Biochemist: The target is ribosome-binding factor A from Spirochaetota: MNSSLRRQRLNRLICIEISKLLQKDLKDPRFDGEFITITRAEIKDDQKNADVFFTVLDHKKKKKIAEAFNSASAFIMRRLADVIKIRYIPVLHFFYDHDLKEADRIVDIINKEAKG

The starting binder is this nanobody: DVQLVESGGGLVQAGGSLRLSCAASGFTDDTFALYWGRQAPGKGREWVSGIQYIKGTTAYASSVKGRFTISRDNAKNTLYLQMNNLKPEDTALYYCVKSDRPLSPERVFTDDYSYWGQGTQVTVSS

Predicted complex (target, then binder):
């Protein structure tokens, strides 16, 4: 219970700090001109790996953006180590957030029927 | 101490233009993005345009892309929305929104975590 709340807080901190890096420090040209959001992070049960999920407004760019994030993962991990006070920064794996897109599609269907 | 004050709304004929302003205070480096949203009478809130605070990347809802331009004057802490080729469907109360969370544009307008202005009315006549 308390460890679940602590994990949730750490996931949000990872999400926030990566979002700051994206706005200030990540220079890969594949990010240029793309409206990208880090939506969630999930530290795995082994606490050595974390999945980081993103969206991009132009959905056609999702593979390109994922490749850019994953090529920068070592840099991102080093920058997180400067900010987050945990013993080991987990290895980061970046994925497009398919659950958000599917939820958006379902919400669109519901909203066309009734707004409720 | 976040304050958002919209202005520039009014009555305009279809095909016309308006420029909305949002005077903003209390923005810091923890601001993720600024948005324009709107709400027509009897309808839900919807996002119109956004700009990421530091990087400056802009985004537009499909219904306004090519007609509306979001911009920011950092020296004046002011957000703008230039609205061209206005249509009656653009009639709404327009809101300036500050988001401190890394949310997609769609999530910002359904989340209670954002800061909102009082709005400025835009009415487009046929």
């Amino acid at each position: 219970m308390n460890s679940s709340l602590r994990r949730q807080r750490l996931n949000r901190l990872i999400c926030i700090e990566i979002s700051k890096l994206l706005q200030k420090d990540l220079k890969d040209p594949r990010f240029d001109g793309e409206f990208i959001t880090i939506t969630r992070a999930e530290i795995k049960d082994d606490q050595k790996n974390a999945d980081v999920f993103f969206t991009v407004l132009d959905h056609k760019k999702k593979k390109k953006i994922a490749e850019a994030f994953n090529s920068a993962s070592a840099f991102i991990m080093r920058r997180l180590a400067d900010v987050i006070k945990i013993r080991y920064i987990p290895v980061l794996h970046f994925f497009y957030d398919h659950d958000l897109k599917e939820a958006d599609r379902i919400v669109d269907i519901i909203n066309k029927e009734a707004k409720g | 101490d976040v304050q958002l004050v919209e202005s520039g709304g009014g009555l305009v004929q279809a095909g016309g233009s308006l420029r909305l302003s949002c005077a903003a205070s209390g923005f810091t480096d923890d601001t993720f993005a600024l948005y324009w949203g709107r709400q027509a009478p009897g309808k839900g809130r919807e996002w119109v345009s956004g700009i990421q605070y530091i990087k400056g990347t802009t985004a537009y809802a499909s219904s306004v892309k090519g007609r509306f331009t979001i911009s920011r004057d950092n020296a004046k802490n002011t957000l703008y929305l230039q609205m061209n080729n206005l249509k009656p469907e653009d009639t709404a109360l327009y809101y300036c929104v500050k988001s401190d969370r890394p949310l997609s544009p769609e999530r910002v307008f359904t989340d209670d975590y954002s800061y909102w202005g009082q709005g400025t009315q835009v009415t487009v006549s046929s």

Structural biologist: Every structure here, and the effect of every mutation, is inferred from computed predictions rather than measured.

Biochemist: Numbering each chain sequentially, what does S99P do in the binder's CDR3?

Structural biologist: Predicted binding is much stronger, and this mutant becomes the incumbent, the design we build on. Neither serine nor proline keeps a steady hold on the target, so direct contacts don't explain the gain. Proline restricts the backbone and may set the loop in a favorable shape.

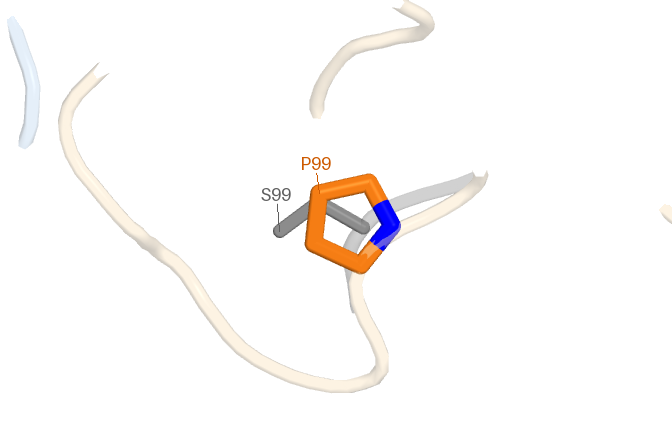
S99P with the old binder overlaid on the new pose, the old side chain gray and the new orange; target residues, blue in close-ups, are too distant to appear. Here and below, any dashes link polar atoms that lie close in one sampled model; some don't hold up in repeat predictions, and the text doesn't count them.

Biochemist: And S104G, further along that loop?

Structural biologist: Predicted binding is essentially unchanged, so serine stays. It only grazes the target's T37, T55 and L100. Glycine still brushes T37, while the binder's E106 settles against L100. The serine side chain seems to contribute little.

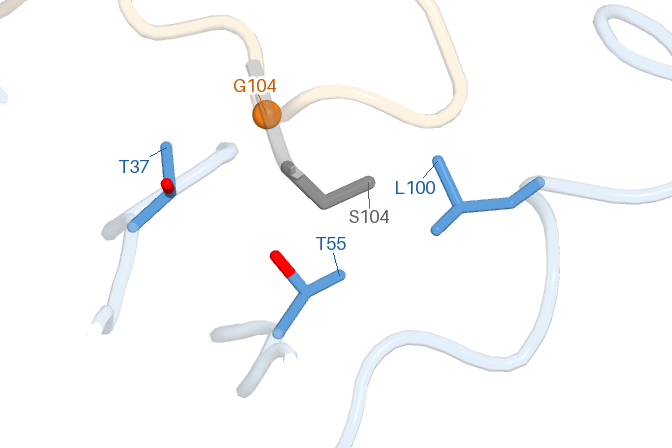
S104G beside target residues T37, T55 and L100.

Biochemist: What about Y113S, near the end of CDR3?

Structural biologist: It strengthens predicted binding and joins S99P in the incumbent. Neither residue engages the target consistently, but the binder's F32 gains a contact with the target's K20. Removing the bulky ring may help indirectly, by changing how the binder sits.

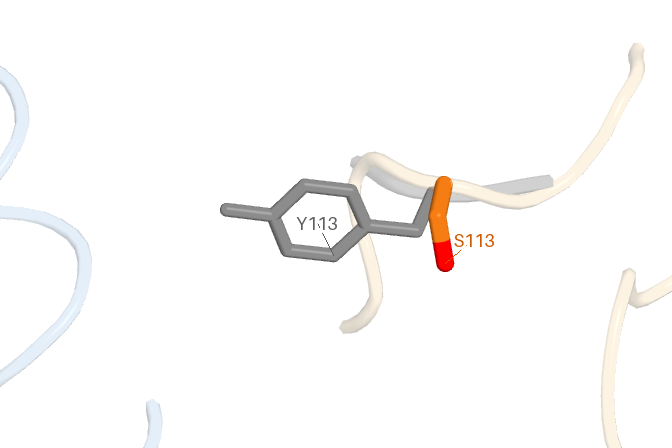
Y113S with the old binder overlaid on the new pose and no target residue near enough to show.

Biochemist: How does F32D fare in CDR1?

Structural biologist: Predicted binding is weaker. Phenylalanine lies against the target's helix at I16, S19 and K20, with a backbone hydrogen bond to Q23. Aspartate keeps none of this, probably because a short, charged group cannot replace the ring's broad nonpolar surface.

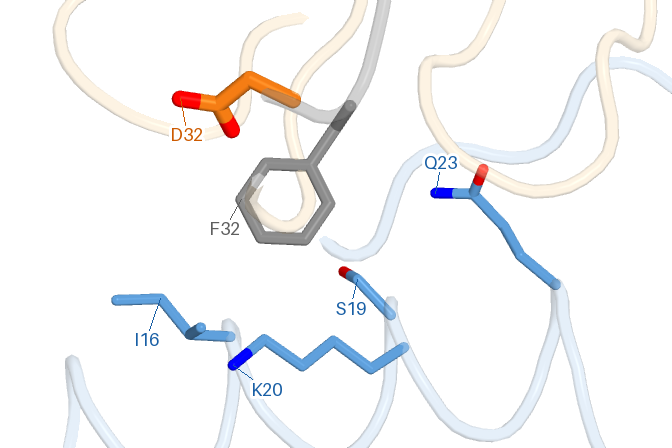
F32D with target residues I16, S19, K20 and Q23.

Biochemist: In CDR2, what comes of I51W?

Structural biologist: This mutant is predicted to bind more weakly than the incumbent. Both side chains merely skim the target's F35, and the binder's K55 loses its backbone hydrogen bond to the target's Q23. Tryptophan's bulk may displace the loop without adding useful contact.

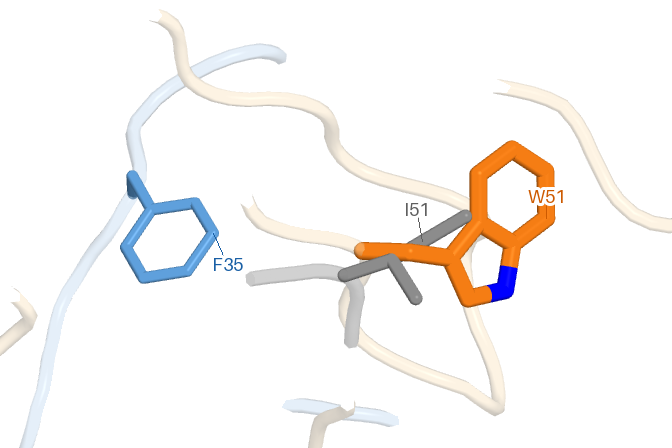
I51W next to the target's F35.

Biochemist: And Y53N, in the same loop?

Structural biologist: It weakens predicted binding. Tyrosine and asparagine each make only glancing contact with the target's Q23, so the contacts leave the loss unexplained. The ring might support the binder's own loop structure.

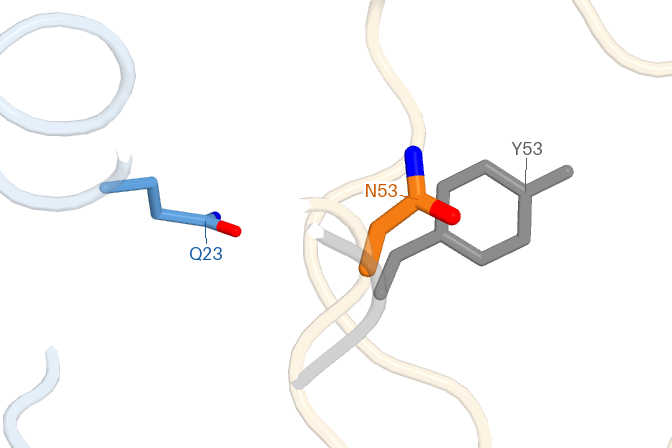
Y53N next to the target's Q23.

Biochemist: Back in CDR3, what does L103P do?

Structural biologist: Predicted binding becomes far weaker. Leucine lightly touches the target's T37, whereas proline brushes T55 and L100. Such faint contacts hardly account for so large a loss, and I suspect proline forces an unsuitable bend here.

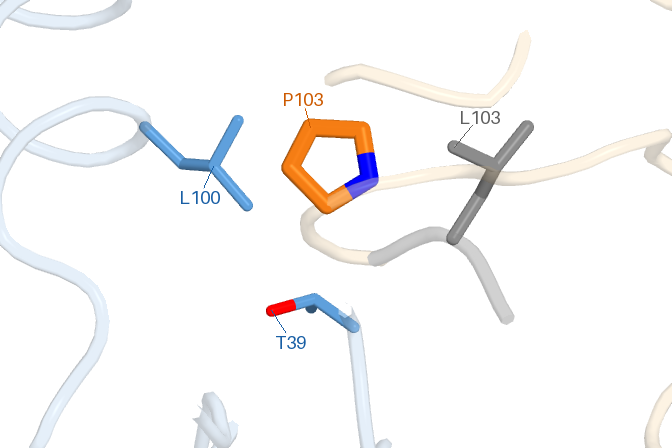
L103P with the old binder overlaid on the new pose, showing target residues T39 and L100.

Biochemist: What happens with S104R?

Structural biologist: Predicted binding is stronger, and the mutation is carried forward with S99P and Y113S. Serine rests against the target's T37 beforehand. Arginine keeps that contact, reaches L100 and forms a salt bridge with the target's D104. Since glycine makes no real difference here, added reach and positive charge plausibly explain the gain.

Hydrogen bonds also shift elsewhere. The binder's T31, K55 and R101 gain bonds to the target's Q23, L22 backbone and N111, respectively, while the binder's Q52 and K55 lose theirs to the I36 backbone and Q23.

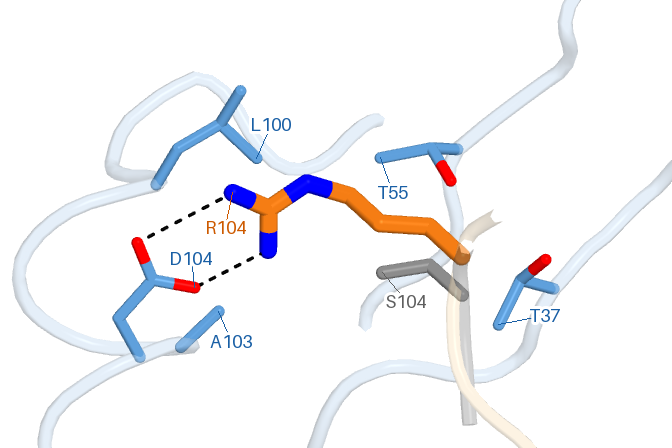
S104R among target residues T37, T55, L100, A103 and D104.

Biochemist: How about R101P, also in CDR3?

Structural biologist: Much weaker binding is predicted. Arginine leans on the target's I110 and hydrogen-bonds to N111, while proline scarcely reaches R12. The binder's D30 and F32 pick up contacts around the target's R12 and I16, but its T31, K55 and P102 lose contacts with Q23, L22 and S19. Replacing a long hydrogen-bond donor with a rigid ring seems to shift the whole fit.

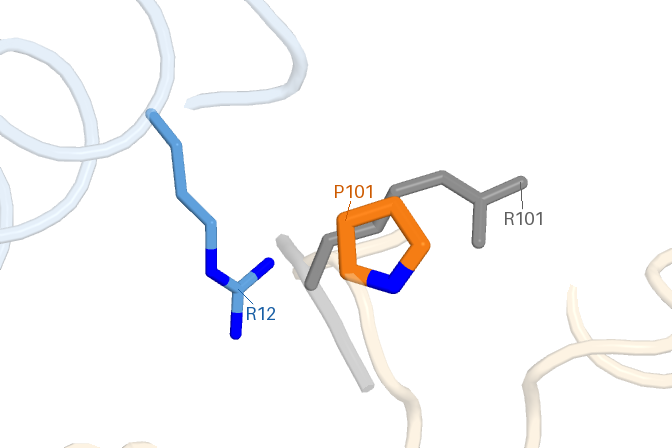
R101P with the old binder overlaid on the new pose, showing the target's R12.

Biochemist: And S114T, at the base of that loop?

Structural biologist: Predicted binding holds level, and the incumbent stays. Neither residue has a lasting target contact. The binder's R107 loses its salt bridge to the target's D104, which suggests that this pairing is dispensable.

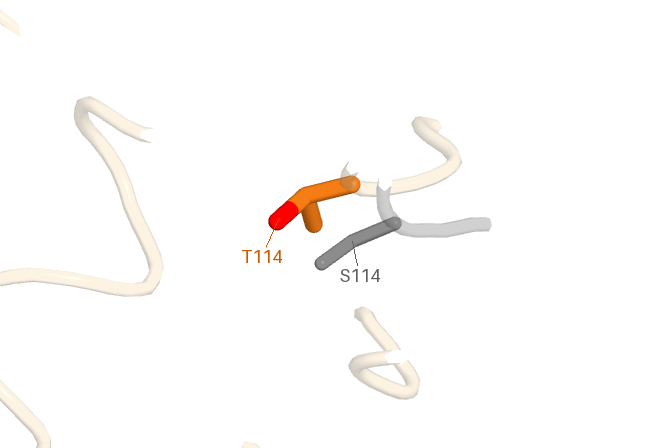
S114T, with no target residue near enough to show.

Biochemist: What does I54H do in CDR2?

Structural biologist: There is no appreciable change in predicted binding, so isoleucine remains. Histidine also sits against the target's Q23 and K24, though without the backbone hydrogen bond to Q23. Another backbone bond to Q23 passes from the binder's T31 to F32. Either side chain appears able to cover this polar patch.

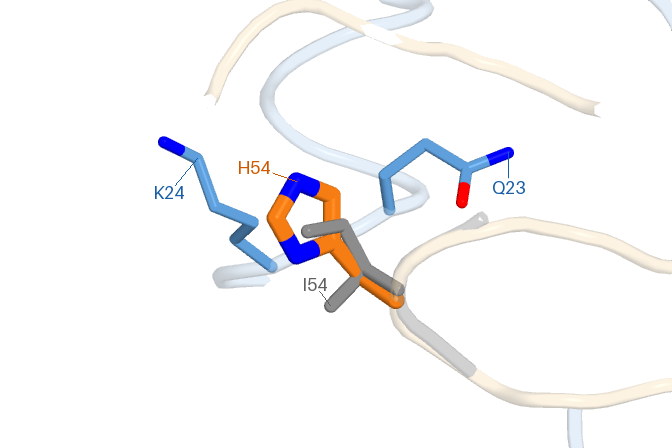
I54H beside target residues Q23 and K24.

Biochemist: What is the result of P105E in CDR3?

Structural biologist: Predicted binding weakens sharply. Proline nestles against the target's F35, whereas glutamate contacts L57 instead. Several hydrogen bonds rearrange, and the one from the binder's R101 to the target's N111 disappears. A carboxylate probably suits this hydrophobic patch poorly, and the loop may also miss proline's rigidity.

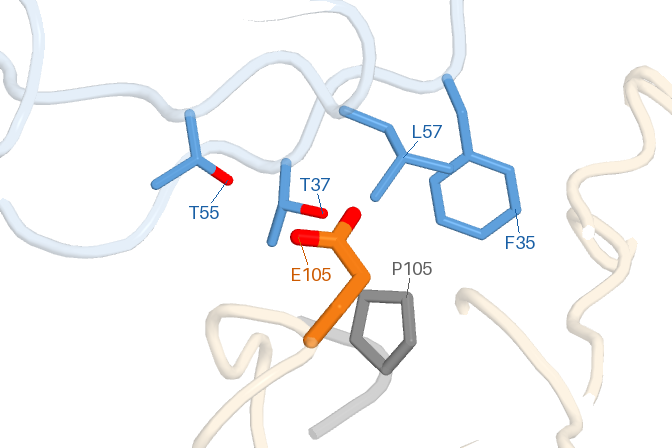
P105E with target residues F35, T37, T55 and L57.

Biochemist: And P102H, nearby?

Structural biologist: The prediction is for far weaker binding. Histidine keeps proline's contacts with the target's I16 and S19 and even adds a hydrogen bond to S19. However, the binder's L103 and R107 come away from the target's V107, and its K55 loses the bond to the L22 backbone. A larger ring or a freer backbone may disturb the surrounding fit.

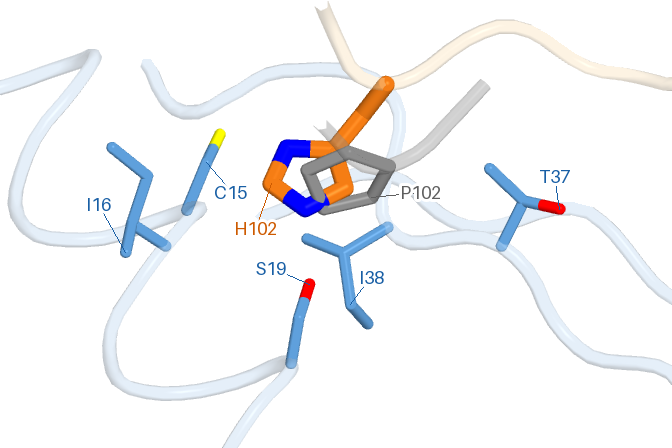
P102H among target residues C15, I16, S19, T37 and I38.

Biochemist: How does K55I in CDR2 compare?

Structural biologist: It is about even with the incumbent in predicted binding and is not adopted. Isoleucine still presses against the target's Q23 but lacks lysine's hydrogen bond to the L22 backbone. Neither that bond nor the charge seems essential.

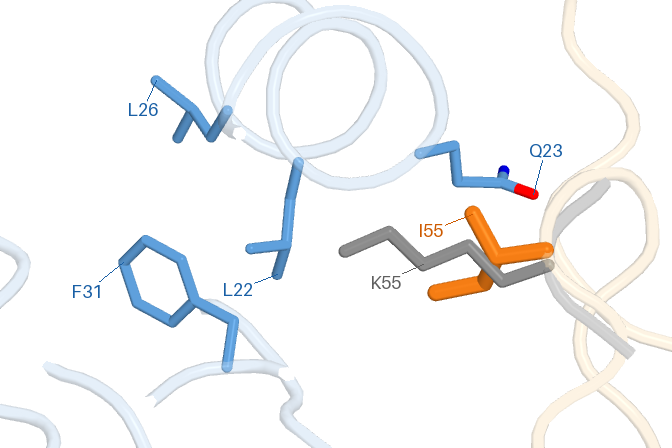
K55I with target residues L22, Q23, L26 and F31.

Biochemist: What about A59V, further along CDR2?

Structural biologist: Predicted binding comes out weaker. Valine retains alanine's contact with the target's F35 and adds L57, while the binder's R104 gains contacts with T39 and T55. These additions don't explain the loss, though the branched side chain may crowd a spot that alanine fits.

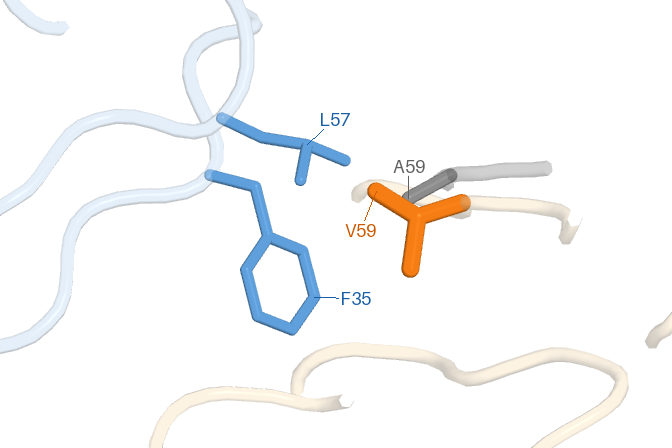
A59V beside target residues F35 and L57.

Biochemist: Which design comes out best overall?

Structural biologist: S99P+S104R+Y113S, with much stronger predicted binding than the start and moderate confidence in its modelled interface. Its sequence is: DVQLVESGGGLVQAGGSLRLSCAASGFTDDTFALYWGRQAPGKGREWVSGIQYIKGTTAYASSVKGRFTISRDNAKNTLYLQMNNLKPEDTALYYCVKPDRPLRPERVFTDDSSYWGQGTQVTVSS

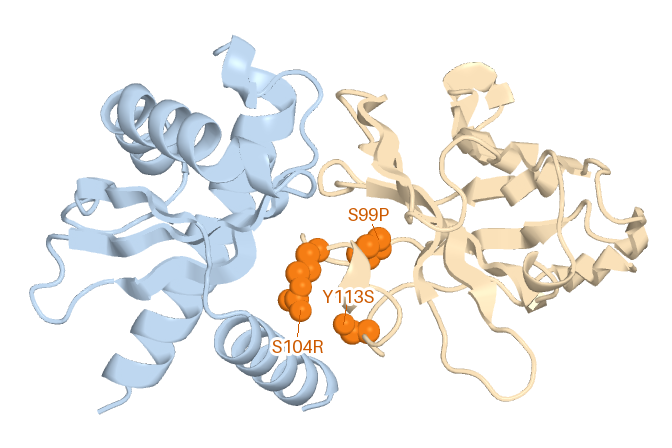
The final complex, with the target pale blue, the binder pale orange and the side chains of S99P+S104R+Y113S as orange spheres.

Biochemist: So what does this target want from a binder?

Structural biologist: The predictions favor nonpolar rings, the binder's F32 and P102, against the target helix spanning I16 to Q23. Around the target's F35, they favor compact P105 and A59, alongside the binder's untested Y35, Q52 and T57. Long, positive side chains suit the target's L100 to N111 helix, where the binder's R104 pairs with D104 and R101 bonds to N111.

Within the binder, they also favor P99, probably for loop shape, and S113, which hydrogen-bonds to the target's N111 in the final model. Positions 54 and 55 tolerate histidine and isoleucine, respectively. The predictions argue against acidic residues at 32 or 105, bulkier replacements at 51, 59 or 102, and asparagine at 53. Proline depends on its place: it is favored at 99, 102 and 105, but strongly disfavored at 101 and 103.